Questions and predictions for a minibinder against a Mucilaginibacter TlpA family protein

Target, a TlpA family protein disulfide reductase (possibly one domain of it): MKNTPKLLLLSALLFLLPFYGKAQSAPAEYQQKLDLLQNMVGKPAPAFTAKTIDGKKVDLASLKGKVIVVNFWFVGCLPCEEEMPLLNKLTDQYKDNPNVVFLAFANSTKGSVKSFFKRKTFKYQTVTDAKAIADTYNVSGYPSHFIIDKEGVLKFASIASQDNIDEFLSGKIQGVLAK
Starting binder, a 64-residue minibinder: QDKEYELKKLLKQYLKIMYRMKKYTQEEIKEDPNPEEIKKDGEEQFEEDRMMYAFKFQQILQKQ

Folding the sequences together gives this model.
Amino acid sequence: MKNTPKLLLLSALLFLLPFYGKAQSAPAEYQQKLDLLQNMVGKPAPAFTAKTIDGKKVDLASLKGKVIVVNFWFVGCLPCEEEMPLLNKLTDQYKDNPNVVFLAFANSTKGSVKSFFKRKTFKYQTVTDAKAIADTYNVSGYPSHFIIDKEGVLKFASIASQDNIDEFLSGKIQGVLAK
Amino acid sequence: QDKEYELKKLLKQYLKIMYRMKKYTQEEIKEDPNPEEIKKDGEEQFEEDRMMYAFKFQQILQKQ
């Protein structure tokens, strides 16, 4: 209590110093991105037709009847890469449930994604070259996460990673499964 | 309130990302077939991260 509020305020001010020219507008800009994503929730998810990096065809229509857990990332997105161990754990928790599908869309070339996979494990089925699909999902920040219910309705959308992302997303998946 | 805890947690997350970004650009780019594109994409993500952290700091500071 003594010096703690002053120290926290000083640390917050030092954090904001590199924000030259954006210190007052950045929270509002971020809120606008969140609002755009939230406007999609409760509506039909944008359709996709694509191939995974292994050559498997994936499309929204053929995945109806399943809960689809969607991730958007790219090679060089450090918070995307740092959450992958927890996302792998999440995938493992549902490995015996054929009604839950984990699908990642990389806004990166196939070559860059293949190079990345030589040094990191990611258990989501992965589509590369996915900028067009990311645009239809209004992805404006990374990582982004979406959950699509069995009827193809978007039930959850987020920007950015968080601590315990596996437990957080599992809670959202369970909420969608229970309905 | 746990405002102090939330601010410390958020600051710790930010500093971790800053440190990892510096190390990532020095080590990870060498192995990618398109290193300049990876560098550009990483710089754009870094600006988005700053925006997100500024928003979260503001939300915490405005709590009762």

What does the starting binder touch? It places two helices, joined by a short loop, against the target. Helix 1 runs past the target's Phe15 and a patch formed by Gly76, Leu78, Pro79, Glu81 and Glu82, beside the Cys77-Cys80 pair typical of this redox family. Helix 2 lies against Ala26, Pro27, Glu29, Tyr30 and Leu34 on a target helix, and reaches the target's Phe74, Val75 and Tyr142. The binder's connecting loop meets Gly111 and Ser112. The site is therefore mixed: greasy and aromatic surfaces with acidic residues, basic residues and exposed backbone among them.

How are effects judged? Each one reported here rests on an interface score computed by a structure prediction model; the structures are modelled too, and nothing has been measured. Whether any of these designs really binds is unknown.

1. What happens when L11Y in helix 1 and E48A in helix 2 are made together in the starting binder?
Prediction: the double mutant is a better predicted binder and becomes the best design so far. Leu11 has no steady target contact, while Tyr11 rests against the target's Phe15. Glu48 gives up a salt bridge with the target's Lys33, and Ala48 only grazes Ser140. The whole pose also shifts, and binder Lys9 loses its salt bridge with Asp163. The new aromatic contact may help, but the two mutations are not separated.

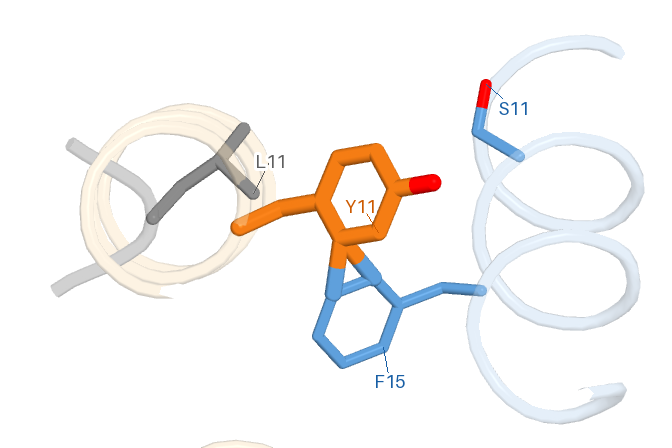
Close-up of L11Y with the target's Ser11 and Phe15; the old side chain is gray, the new one orange and the target's residues blue. The close-ups each come from a single predicted structure, whose polar contacts are dashed; the text follows the consensus of the predictions, so the two can differ.

2. Tyr24, in the middle of helix 1, faces the patch around the target's Cys77. What does Y24F do?
Prediction: the mutation is computed to be unfavorable, so the best design so far keeps Tyr24. Tyr24 lies against Gly76, Cys77, Leu78 and Glu81 and hydrogen-bonds to Glu81. With Phe24 the model no longer settles on a reliable placement for this residue. Phe keeps the ring but lacks the hydroxyl, so the likely cost is the lost hydrogen bond to an acidic neighbor.

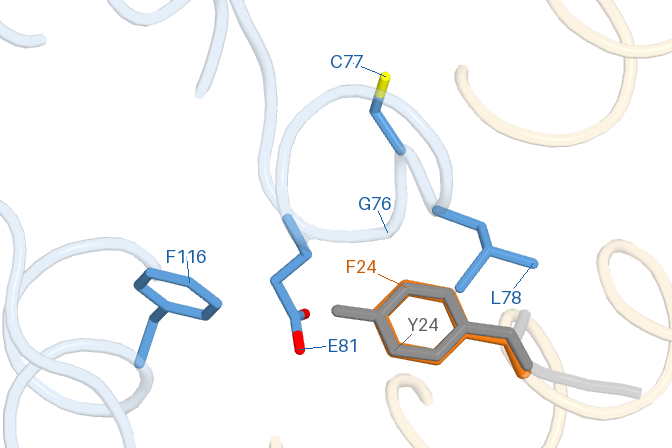
Close-up of Y24F with the target's Gly76, Cys77, Leu78, Glu81 and Phe116.

3. Helix 2 now receives two mutations, D41N near its start and M51L further along. Do they help or hurt?
Prediction: together they are predicted to stabilize the complex, and this mutant is the new best design so far. Asn41 keeps Asp41's contact with the target's Phe74 and adds a hydrogen bond to the backbone of Asn107. Leu51 touches the same Ala26, Glu29 and Tyr30 that Met51 did. Nearby, binder Glu37 gains contact with Ser108 and a hydrogen bond to the backbone of Thr109, while Arg50 loses one to the backbone of Pro18. The added hydrogen bonds may contribute, though neither mutation can be credited alone.

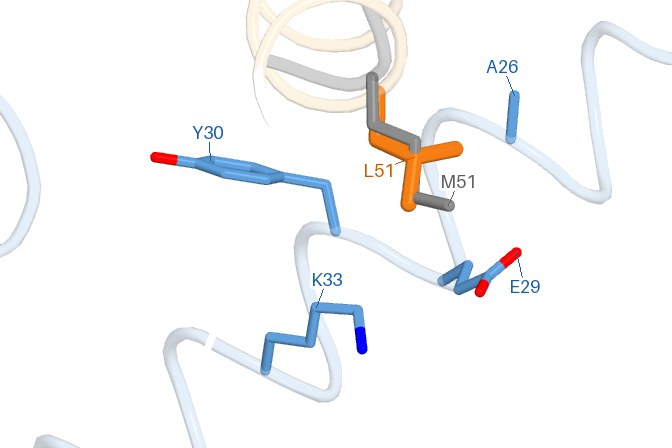
Close-up of M51L with the target's Ala26, Glu29, Tyr30 and Lys33.

4. Gln45 in helix 2 sits between the target's Phe74 and Tyr142. Does the shorter amide of Q45N change anything?
Prediction: the mutation is predicted to be harmless, with no real gain, and the best design so far stays as it was. Asn45 preserves both contacts and the hydrogen bond to the backbone of Tyr142. Elsewhere, binder Thr25 gains a hydrogen bond to the backbone of Gly76, while Ala54 and Phe57 lose contacts with Pro27 and Phe19. Since both side chains carry the same amide group, a similar result is reasonable.

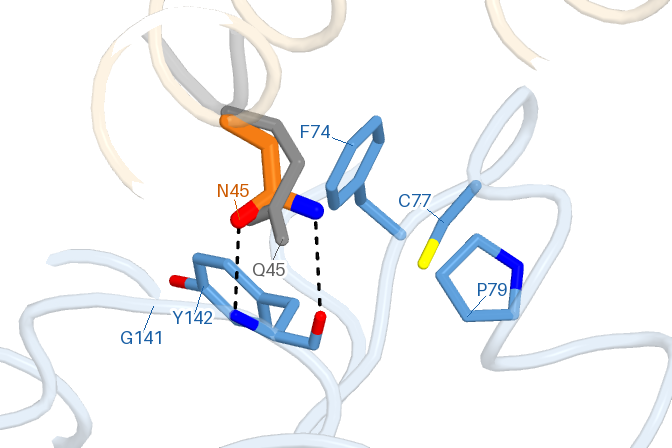
Close-up of Q45N with the target's Phe74, Cys77, Pro79, Gly141 and Tyr142.

5. What if Met52 in helix 2, beside the target's Tyr30, becomes charged through M52R?
Prediction: predicted affinity rises, and the mutant becomes the best design so far. Both Met52 and Arg52 lie against Tyr30 and Ala160. Away from the mutation, binder Arg50 gains a hydrogen bond to the backbone of Leu14, but Tyr11 loses Phe15 and Phe57 loses Phe19. These contacts do not clearly explain the improvement; they show only that the longer, positively charged side chain fits here.

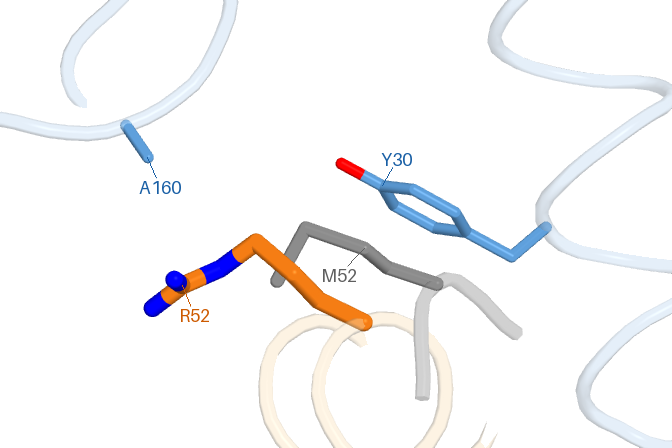
Close-up of M52R with the target's Tyr30 and Ala160.

6. What is the effect of returning position 52 to methionine with R52M while trimming a nearby aromatic with F57V?
Prediction: this double mutant is a poorer predicted binder, so Arg52 and Phe57 remain in the best design so far. Met52 again touches Tyr30 and Ala160. Phe57 had only a slight contact with the target's Leu14, and Val57 has an equally slight one with Leu16. Tyr11 regains Phe15 and binder Glu47 gains a salt bridge with Lys22, yet the result falls. Losing Arg52 probably accounts for some of this, given the benefit of M52R alone; the share due to Val57 is unknown.

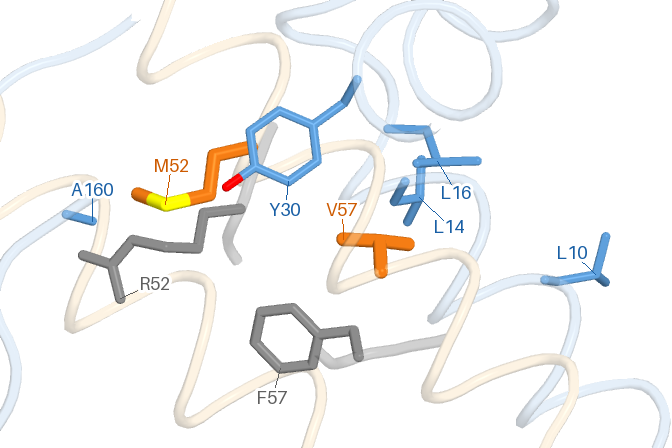
Close-up of R52M and F57V with the target's Leu10, Leu14, Leu16, Tyr30 and Ala160.

7. Can more greasy contact be gained near the target's first helix with L7F in helix 1 and F57I in helix 2?
Prediction: the pair is predicted to be harmful and is not carried forward. Leu7 has no steady contact, whereas Phe7 reaches the target's Leu8, Ser11 and Ala12. Ile57 now rests on Phe15, where Phe57 only grazed Leu14. Tyr11 regains Phe15 as well, and Glu47 forms a salt bridge with Lys22. The contacts do not explain the decline, and the two mutations cannot be told apart.

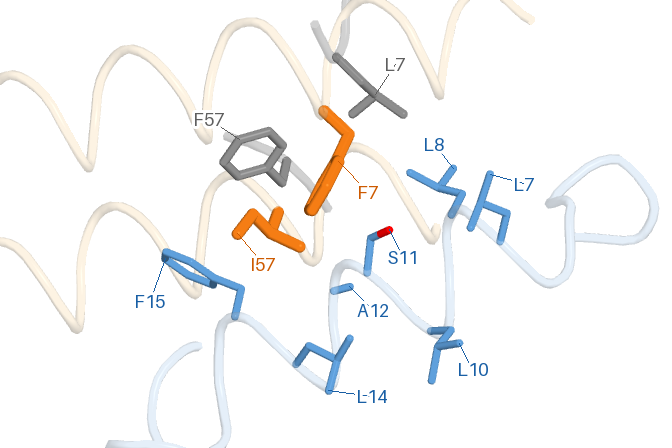
Close-up of L7F and F57I with the target's Leu7, Leu8, Leu10, Ser11, Ala12, Leu14 and Phe15.

8. How does the complex respond to E31K at the end of helix 1 combined with A54E in helix 2?
Prediction: the double mutant comes out neutral, and the best design so far is unchanged. Glu31 makes a hydrogen bond through its own backbone to the target's Ser115 and lies against Arg119. Lys31 loses that bond and sets a like charge near Arg119. Ala54 touches Ala26 and Pro27; Glu54 keeps only Ala26. Why these losses carry no net predicted cost is not clear from the contacts.

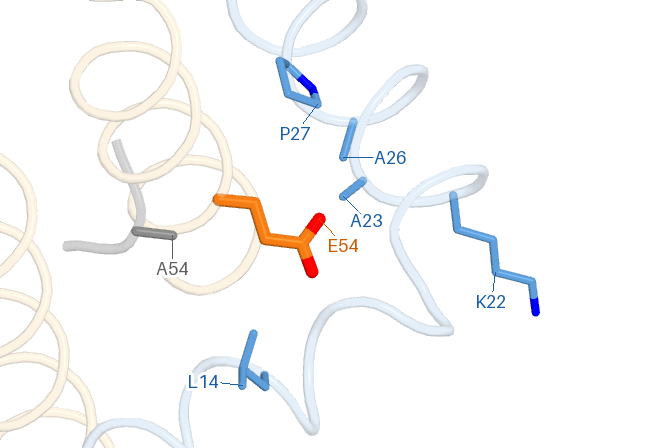
Close-up of A54E with the target's Leu14, Lys22, Ala23, Ala26 and Pro27.

9. Ala48 in helix 2 is a small residue near the target's Ser140 and Gly141. What does A48R do there?
Prediction: the mutation is predicted to destabilize the complex, and Ala48 stays. Ala48 makes only light contact with Ser140 and Gly141, while Arg48 lies against Tyr142. In exchange, Glu28 loses Gly76, Glu37 loses Ser108, and Asn41 loses its hydrogen bond to the backbone of Asn107. A large charged side chain may disturb these neighboring contacts.

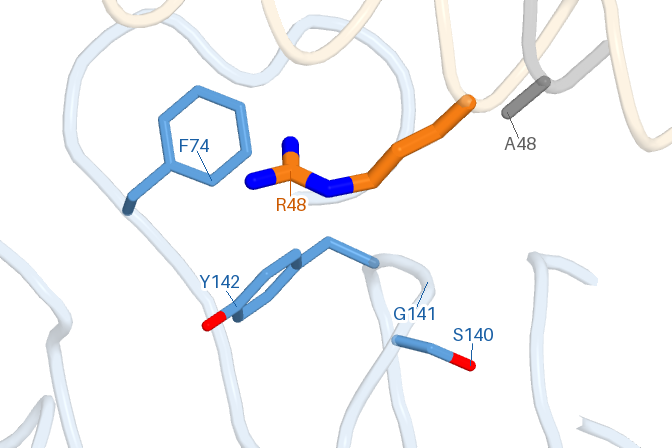
Close-up of A48R with the target's Phe74, Ser140, Gly141 and Tyr142.

10. Does shortening the acid at the end of helix 1, through E31D, matter?
Prediction: it is computed to be neither favorable nor unfavorable, so the best design so far still carries Glu31. Asp31 only brushes Ser115, losing the backbone hydrogen bond there and the contact with Arg119. Tyr11 regains Phe15, while Arg50 drops its hydrogen bond to the backbone of Leu14. The contacts of this side chain seem to carry little weight in the prediction.

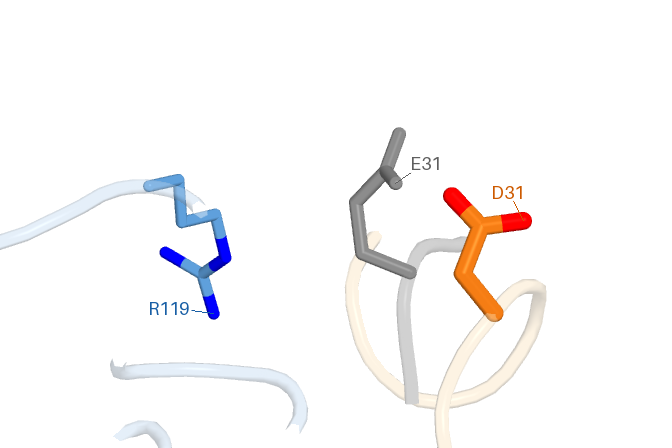
Close-up of E31D with the target's Arg119.

11. What follows from N41D and A48K, which together put two charges on helix 2?
Prediction: predicted affinity falls sharply, and the mutant is left behind. Asn41 had touched Phe74 and hydrogen-bonded to the backbone of Asn107; Ala48 had lightly met Ser140 and Gly141. After the change, neither residue has a reliably modelled position. Charge at 48 may be part of the problem, as A48R was also unfavorable, but the pair does not show how much each mutation costs.

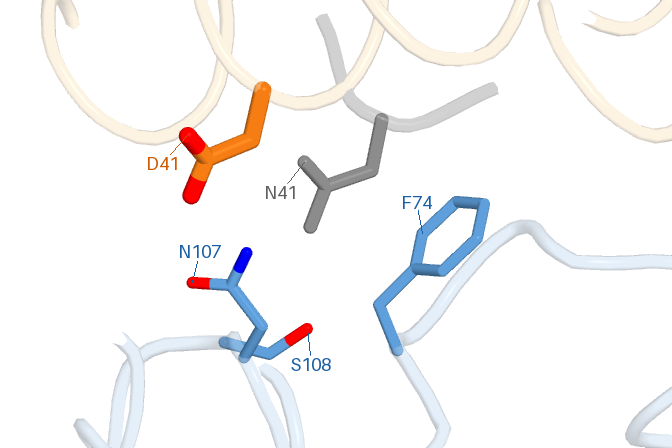
Close-up of N41D with the target's Phe74, Asn107 and Ser108.

12. Are small changes in side-chain length tolerated when E4D in helix 1 is paired with N41Q in helix 2?
Prediction: the double mutant is a poorer predicted binder, and the best design so far holds. Glu4 lightly touches the target's Lys2, Asn3, Thr4 and Leu7; Asp4 has no steady contact. Gln41 keeps both the Phe74 contact and the hydrogen bond to the backbone of Asn107. However, nearby Glu37 loses Ser108 and its hydrogen bond to the backbone of Thr109. That loss may contribute, but the blame cannot be divided.

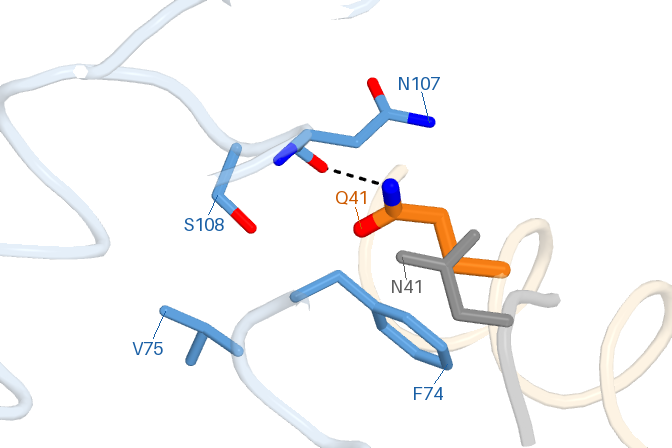
Close-up of N41Q with the target's Phe74, Val75, Asn107 and Ser108.

13. Lys8 lies near the start of helix 1, at the edge of the site. What does a large aromatic bring with K8W?
Prediction: the mutation makes essentially no difference, so Lys8 is retained. Lys8 barely meets the target's Asn3, whereas Trp8 lies against the target's Leu8. Arg50 loses its hydrogen bond to the backbone of Leu14. The extra greasy contact at this edge apparently adds little.

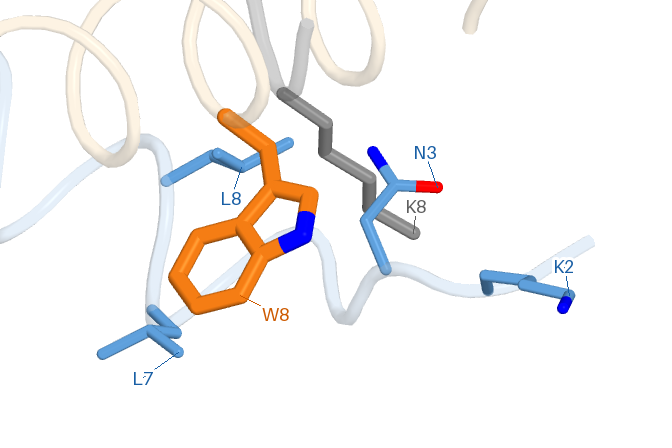
Close-up of K8W with the target's Lys2, Asn3, Leu7 and Leu8.

14. Would a larger aromatic at position 11 in helix 1 do better, as in Y11W?
Prediction: the mutant is on a par with the best design so far, which keeps Tyr11. Tyr11 touches the target's Leu10; Trp11 moves to Ser11 and Phe15. Binder Lys8 also gains contact with the target's Leu8, and Arg50 loses its hydrogen bond to the backbone of Leu14. Both residues are aromatic, which may be why they perform alike.

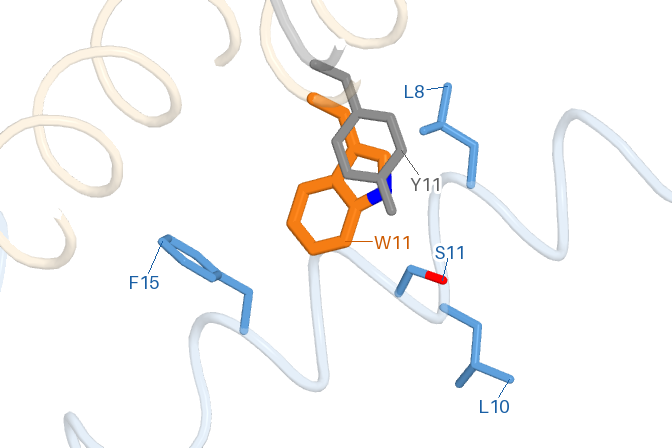
Close-up of Y11W with the target's Leu8, Leu10, Ser11 and Phe15.

15. Leu51 in helix 2 faces the target's Tyr30 helix. What happens with L51Y, made alongside Q58N?
Prediction: the pair is computed to be unfavorable, and Leu51 and Gln58 are kept. Leu51 lies against Ala26, Glu29, Tyr30 and Lys33. Tyr51 gains hydrogen bonds to Lys22 and Glu29 but gives up Tyr30 and Lys33, and the pose shifts. Asn58 still touches Pro27, as Gln58 did. The bulkier, more polar Tyr may suit this spot less well than Leu, though Q58N was not tested alone.

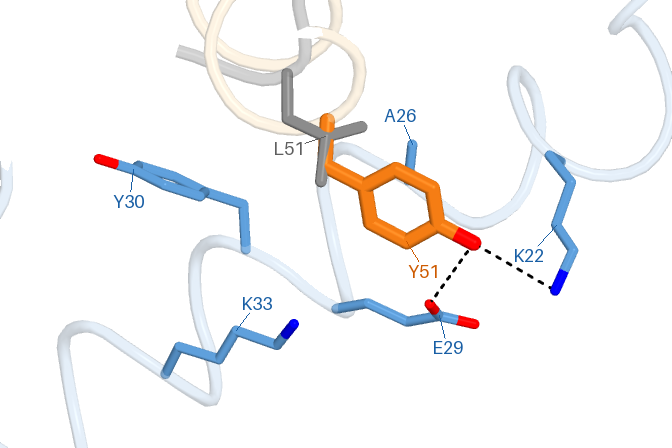
Close-up of L51Y with the target's Lys22, Ala26, Glu29, Tyr30 and Lys33.

16. What do Y24H in helix 1 and A48F in helix 2 do together?
Prediction: the double mutant is predicted to be helpful and becomes the best design so far. His24 keeps the contacts with Gly76, Leu78 and Glu81 and the hydrogen bond to Glu81, losing only Cys77. Phe48 reaches Tyr30, Ser140, Gly141 and Ile159, where Ala48 only skimmed the two loop residues. The pose shifts; Glu28 gains Val75 and Phe57 gains Leu16. The larger aromatic contact at 48 is a plausible contributor, but the mutations were not separated.

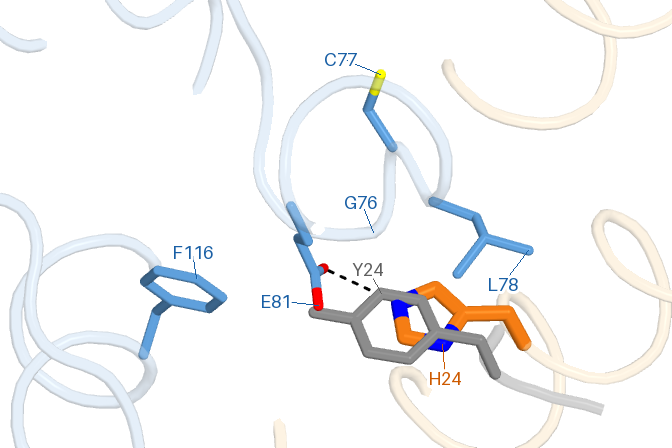
Close-up of Y24H with the target's Gly76, Cys77, Leu78, Glu81 and Phe116.

Which design is best overall? It is this last mutant, carrying L11Y, Y24H, D41N, E48F, M51L and M52R relative to the start. It is a far better predicted binder than the starting design, with a confidently modelled interface.

Final binder: QDKEYELKKLYKQYLKIMYRMKKHTQEEIKEDPNPEEIKKNGEEQFEFDRLRYAFKFQQILQKQ

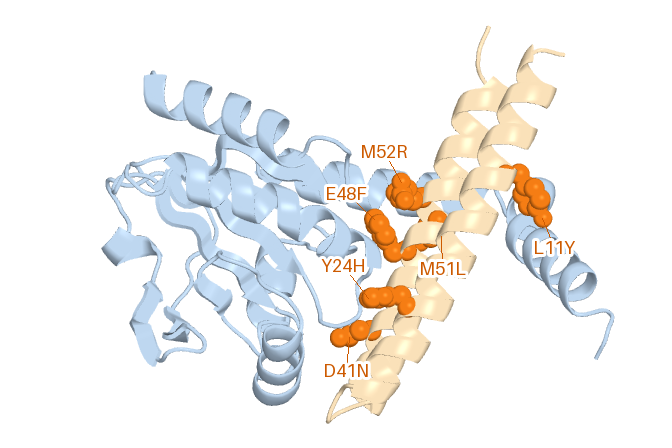
The whole final complex, with the target pale blue, the binder pale orange and the side chains that differ from the start shown as orange spheres.

What does this target want from a binder?

At position 24, the predictions favor a ring that can also hydrogen-bond to the target's Glu81: Tyr and His both keep that bond, and Phe does not. At 48, they favor an uncharged residue; Phe appears in the best design, while Arg is unfavorable alone and Lys appears in a much poorer pair. At 51, a greasy Leu against Ala26 and Tyr30 looks safer than Tyr, with the doubt that a second mutation came along. At 52, Arg is favored over Met beside Tyr30, for reasons the contacts do not reveal.

At 41, Asn suits the meeting of Phe74 and the Asn107 backbone, though every test there included another mutation. At 45, either Gln or Asn can serve the Tyr142 backbone. Position 11 accepts Tyr or Trp, and changes at 8 and 31 matter little.

The predictions advise against removing a polar group that meets Glu81, placing positive charge at 48, or judging a mutation by its number of contacts. Some mutants gain contacts and still fare worse. Arg50's hydrogen bond to the backbone of Leu14 is a poor guide too, since it disappears in better, neutral and poorer mutants alike.